Q: Which surface of the target does this minibinder cover?

A: The target is a T2SS/T4P/T4SS family ATPase from Lysinibacillus, possibly a single domain. The 69-residue binder pairs with the edge of its sheet, lays a helix across the sheet's face and reaches the neighboring helices. All structures and outcomes here are computed, not measured, so real binding may differ.

Q: The target sequence is: MQNFETVVEQKCEQLLLKAYNFGASDILLVPESVHYRIYFRKYDRLLHAGELPHDLAERMISFYKFLAALDISERRKPHLYN

The starting binder is: MPTPEERAERIYERIKRAARRLLRESGGDVREAYRRLLEAVASDAFIMVYFLLRGRRRGNEEAFLRFVR

Structure prediction before any mutation:
């Protein structure tokens, strides 16, 4: 049985893959009264892509910020990956 | 009253303006500006630019520069 942290990480990866396959340039998560709304940015528009419960969304954001901090700390030239 | 989409667009543009300001305040240091943006964007919305470009040919600095344009 997966623990809650493993579920959060899987949801994070699933959302990234969905946005990537959609061709979005950005993902925006906006808190509302009962949930977060998910938007994908494409062709200068924000397109509604779904919702997430508040607690899940906040944990996902924390995980994304953690990954971002690791990536920012790397000293590499742009375009080192294919 | 604004629609959810109009509200999201205003938030998106506010985050872009914040990113531009942070880039100026950081003296053009893109990595520092992005670090500060991630720390600041917590209560209104969260945006992910560089995750979508990871593993692409653009890199984190280019992703941020495209976002602020």
């Amino acid at each position: 049985m997966q623990n809650f942290e493993t579920v959060v990480e899987q949801k994070c990866e699933q959302l990234l893959l969905k946005a990537y396959n959609f061709g979005a340039s950005d993902i925006l998560l906006v808190p509302e009264s009962v949930h977060y709304r998910i938007y994908f940015r494409k062709y200068d528009r924000l397109l509604h892509a779904g919702e997430l419960p508040h607690d899940l969304a906040e944990r996902m954001i924390s995980f994304y910020k953690f990954l971002a901090a690791l990536d920012i700390s790397e000293r590499r030239k742009p375009h080192l990956y294919n | 009253m604004p629609t959810p989409e109009e509200r999201a667009e205003r938030i998106y543009e506010r985050i872009k303006r914040a990113a531009r300001r942070l880039l100026r305040e950081s003296g053009g240091d893109v990595r520092e500006a992005y670090r500060r943006l991630l720390e600041a964007v917590a209560s209104d919305a969260f945006i992910m630019v560089y995750f979508l470009l990871r593993g692409r040919r653009r890199g984190n600095e280019e992703a941020f520069l495209r976002f602020v344009r």

What does V41L+M48L+F51P do to the binder?

A: V41 has no steady contact, and F51 grazes target L16. M48 pairs backbones with target I27 and rests against L16, I27 and Y64. The candidate scores above the start and becomes the parent, the design that edits build on. L48 keeps the pairing and Y64, while L41 brushes target K65 and P51 brushes S25. Leucine may fit this hydrophobic patch well, but no edit is isolated.

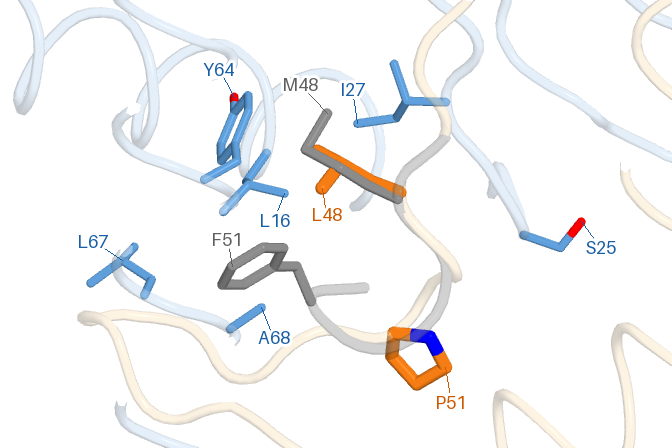
M48L+F51P, with old side chains gray, new ones orange and target residues, including L16, S25, I27 and Y64, blue. Throughout, dashed lines are the polar contacts of just the one model drawn; a bond that most other predictions lack is treated as absent in the text.

Q: How about Y34R+L48H+Y50M?

A: Y34 skims target A68 and I72, L48 holds I27 and Y64, and Y50 leans on Y20. This ranks far lower than the parent. The pose shifts: R34 hydrogen-bonds to target A68's backbone, M50 stays on Y20, and H48 trades its strand pairing for a hydrogen bond to D26. A polar residue probably suits position 48 poorly.

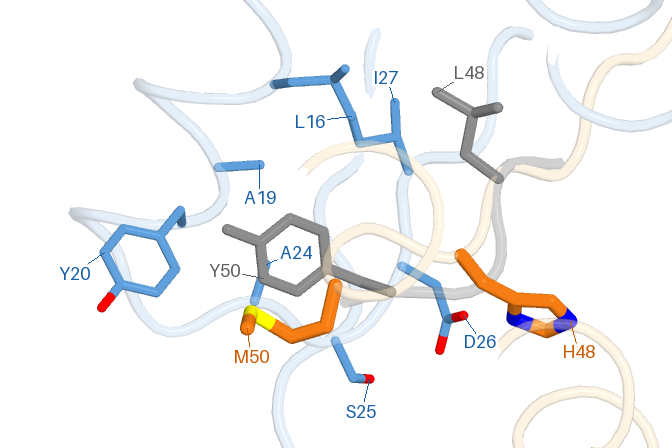
L48H+Y50M near target Y20, D26 and I27.

Q: And Y12G+F46N+Y50L?

A: Y12 hydrogen-bonds to target D26 and lies against R41 and L46. F46 pairs backbones with target L29 and nestles among I61, Y64 and K65, while Y50 touches Y20. The candidate underperforms badly in silico, with no reliable pose. Losing two well-packed rings at 12 and 46 is a plausible cause.

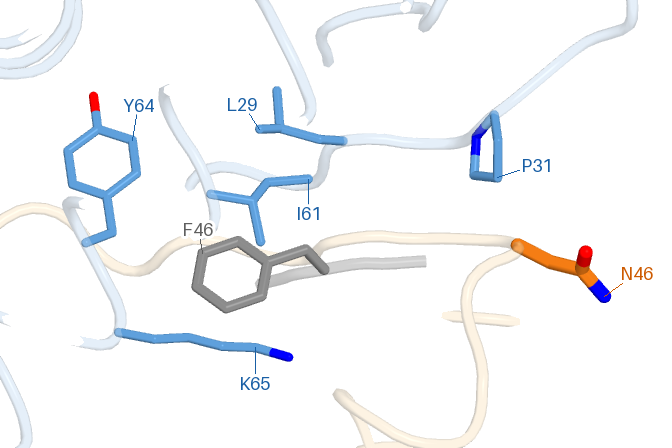
F46N laid onto the parent's pose, near target L29, I61 and Y64.

Q: What happens with Y12R+F46Y+Y50W?

A: The same positions change, with their contacts around target D26, L29 and Y20. This scores far below the parent, and the binder's placement is again uncertain. R12 might repel target R41, or Y46 might bury a hydroxyl among nonpolar groups.

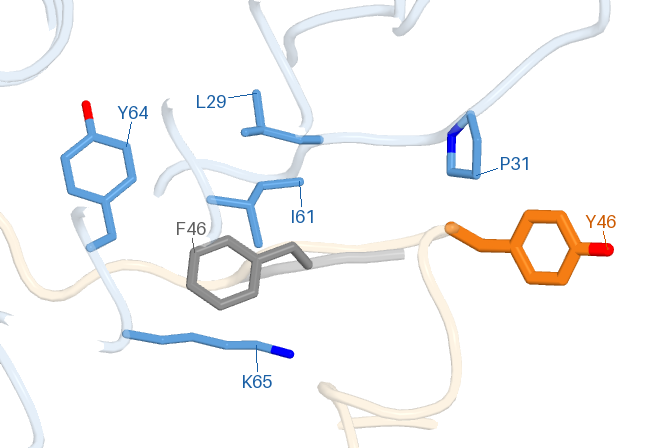
F46Y laid onto the parent's pose, near target L29, I61 and Y64.

Q: What about A8I+Y12V+R57N?

A: A8 sits against target Y39, Y12 spans D26, R41 and L46, and R57 has no steady partner. The candidate ranks much lower. I8 reaches target Y39 and L46, but V12 keeps only R41. The pose moves, and binder P4 and E5 lose their hold on target R37. Extra bulk at 8 and less at 12 may tilt the first helix.

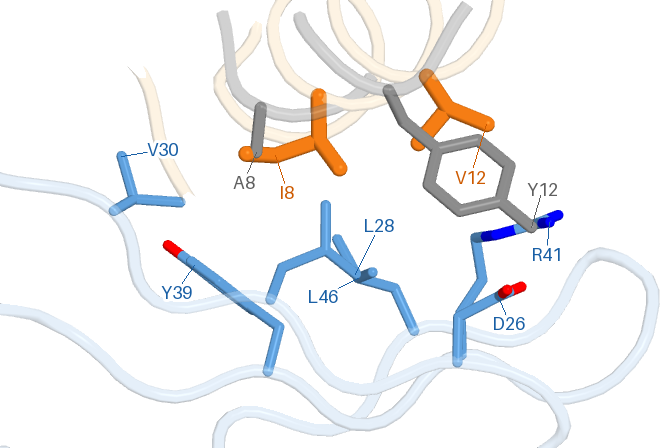
A8I+Y12V near target D26, Y39, R41 and L46.

Q: How does L48K+L53S fare?

A: L48 contacts target I27 and Y64, while L53 touches nothing consistently. It scores far below the parent and yields no trustworthy pose. The likely cost is placing lysine's charge in a hydrophobic site.

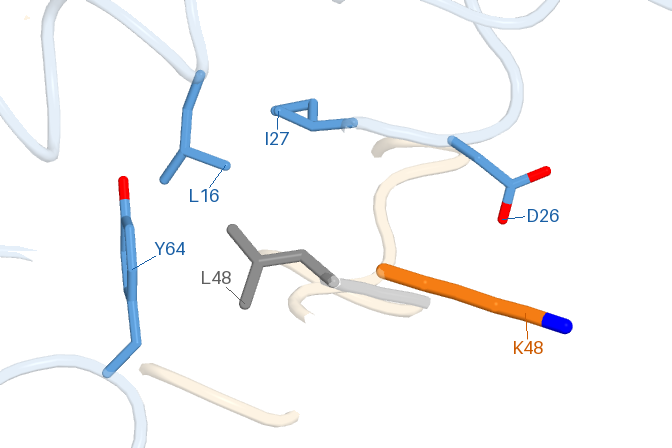
L48K near target L16, I27 and Y64.

Q: And R56K+R57Q+F67V?

A: Neither arginine has a steady contact, and F67 rests on target D26. The candidate underperforms in silico. K56 and Q57 remain unengaged, and V67 hardly reaches D26. The pose shifts, breaking binder E9's salt bridge to target R41. The large ring at 67 may help brace the interface.

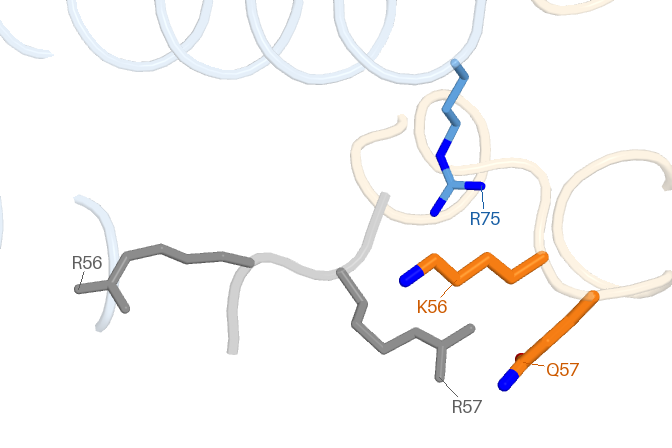
R56K+R57Q near target R75, with the old binder laid onto the new pose.

Q: What comes of E13R+L53E+N60L?

A: E13 grazes target R41, N60 grazes D71, and L53 has no steady partner. This ranks higher and becomes the parent. L60 now packs against target D71, E53 brushes L16, and R13 makes no lasting contact. Fuller packing at 60 could explain the gain, though the other edits may contribute.

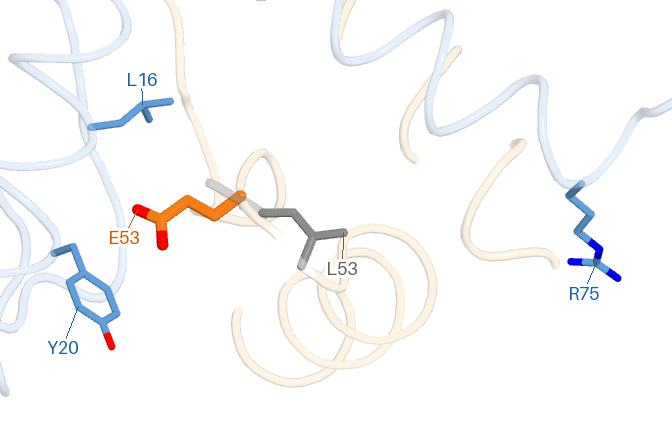
L53E with target L16, Y20 and R75.

Q: How about F46I+Y50F+L60E?

A: F46 fills the site by target L29 and Y64, and L60 meets D71. Y50 touches target A19 and Y20, hydrogen-bonding to the latter's backbone. The candidate scores below the parent. In a shifted pose, I46 loses the strand pairing, F50 moves to target D26, and E60 sits near the negative D71. Poorer packing and charge repulsion may both matter.

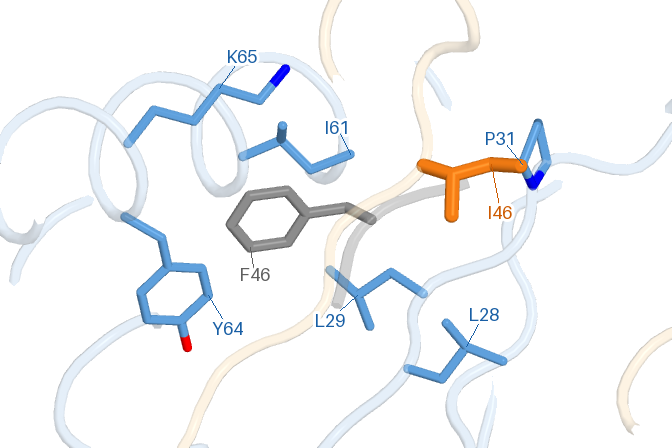
F46I near target L29, I61, Y64 and K65.

Q: What does A8E+Y34W+E53H do?

A: A8 contacts target Y39, Y34 contacts I72, and E53 skims L16. It ranks far lower, without a dependable pose. Glutamate may be too large and polar for alanine's space, but W34 or H53 could also be responsible.

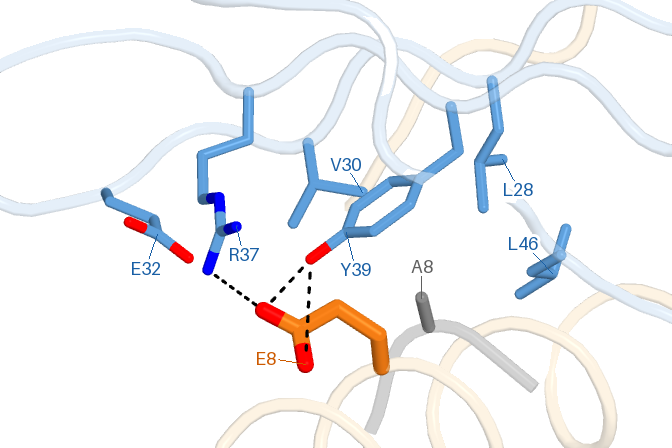
A8E near target V30, R37 and Y39.

Q: And A42G+Y50L?

A: A42 lightly touches target K65, and Y50 lies on A19 and Y20. The candidate outperforms the parent in silico and replaces it. L50 pairs backbones with target S25 and packs along S25, D26 and I27. G42 has no steady contact, but binder L41's backbone gains a hydrogen bond to target K65. Longer strand pairing probably helps, which suggests that Y50L's earlier poor showing came from the accompanying Y12G+F46N.

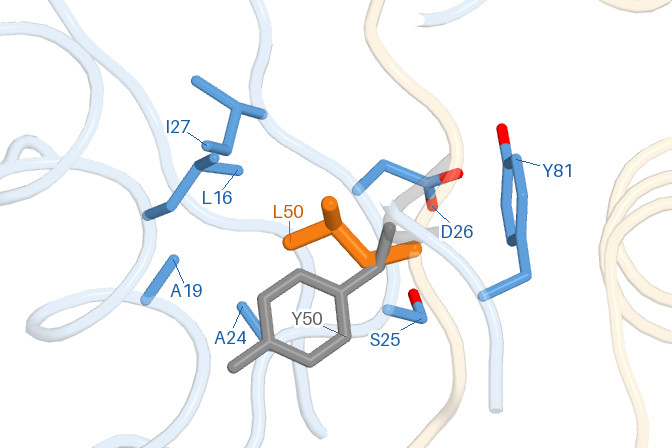
Y50L near target S25, D26 and I27.

Q: What about E5D+Y34A+F46K?

A: E5 forms a salt bridge with target R37, Y34 touches I72, and F46 sits among L29, I61, Y64 and K65. This ranks lower. D5 keeps the bridge and adds target Y39, and A34 still meets I72. K46 makes only glancing contacts, however, and binder L50 loses its pairing with target S25. Removing the phenylalanine seems to loosen the whole strand.

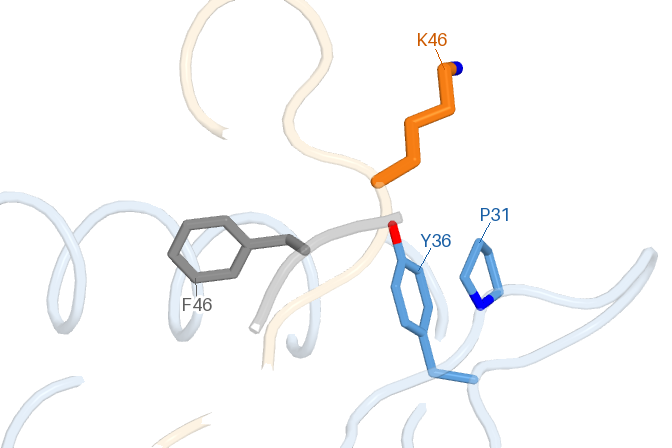
F46K near target P31 and Y36, with the old binder laid onto the new pose.

Q: How does R35Q+E53R compare?

A: R35 rests on target I72, and E53 grazes Y20 and G23. The candidate scores about level with the parent, which stays. Q35 keeps the I72 contact and R53 has no steady partner, so charge appears to matter little at these positions.

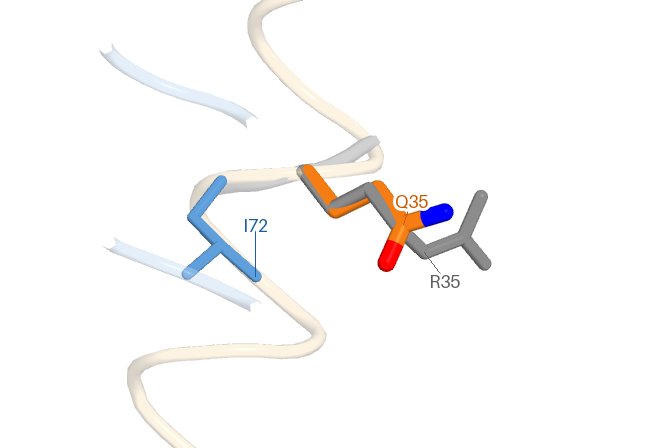
R35Q beside target I72.

Q: And A45V+I47V+L60Y?

A: A45 skims target L28 through P31, I47 contacts D26, and L60 lies on D71 and I72. It underperforms in silico. Both valines touch only lightly. Y60 meets target A68 and D71, with a backbone hydrogen bond to D71, but binder R31 loses its own bond there and R35 leaves target I72. The bulkier ring may displace its neighbors, while V47 gives up packing.

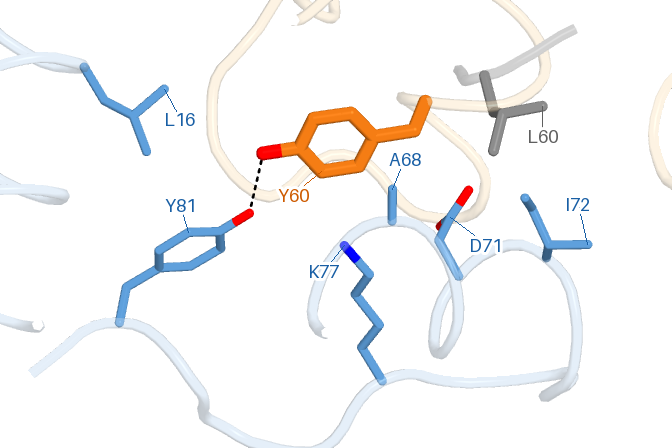
L60Y near target A68, D71 and I72.

Q: What happens with Y12F+L48M?

A: Y12 hydrogen-bonds to target D26 and touches L28, R41 and L46, while L48 fits against I27, Y64 and L80. The candidate scores below the parent. F12 retains only target R41 and L46, and M48 keeps its backbone pairing but packs only against Y64. Binder E9's salt bridge also disappears. The tyrosine hydroxyl may help position the helix, though methionine could share the blame.

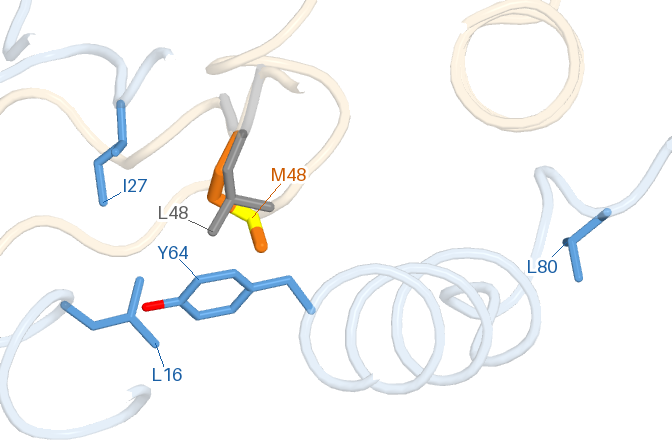
L48M near target I27, Y64 and L80.

Q: How about Y34I+A45L?

A: Y34 leans on target I72, and A45 brushes the strand around V30. This ranks lower. I34 keeps I72 and L45 packs against V30. Binder L50 and L60 gain target A19 and A68, respectively, while F67 leaves D26. These contacts do not clearly explain the drop.

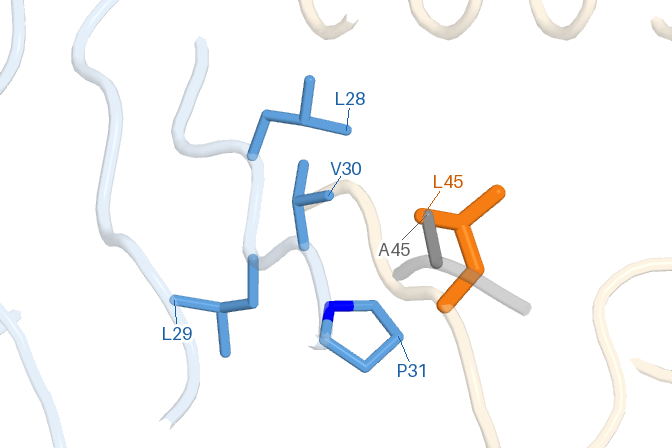
A45L near target L28, L29, V30 and P31.

Q: Which design ranks highest overall?

A: The one carrying V41L+M48L+F51P, E13R+L53E+N60L and A42G+Y50L. It scores far above the start, and its interface is predicted with confidence.

Its sequence is: MPTPEERAERIYRRIKRAARRLLRESGGDVREAYRRLLEALGSDAFILVLPLERGRRRGLEEAFLRFVR

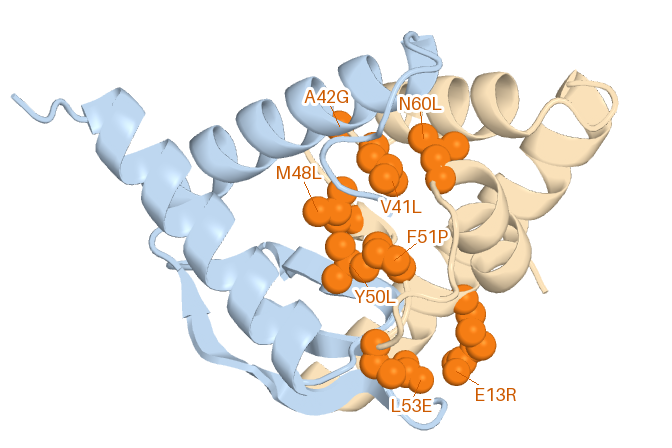
The final complex, with the target pale blue, the binder pale orange and side chains that differ from the start as orange spheres.

Q: What does this target want from a binder?

A: The predictions favor a strand whose F46, L48 and L50 pair with target L29, I27 and S25, with hydrophobic side chains at 46 and 48 against target Y64. On the first helix, they favor a small A8 against target Y39, Y12 bonded to D26, and acidic residues at 5 and 9 facing R37 and R41. Binder Y34 and L60 cover target I72, and F67 rests on D26.

Because the edits come in groups, each preference is an inference. Still, the predictions argue against polar or charged residues at 48, replacing F46 or Y12, enlarging positions 8 or 45, shrinking F67, and placing an acid beside target D71.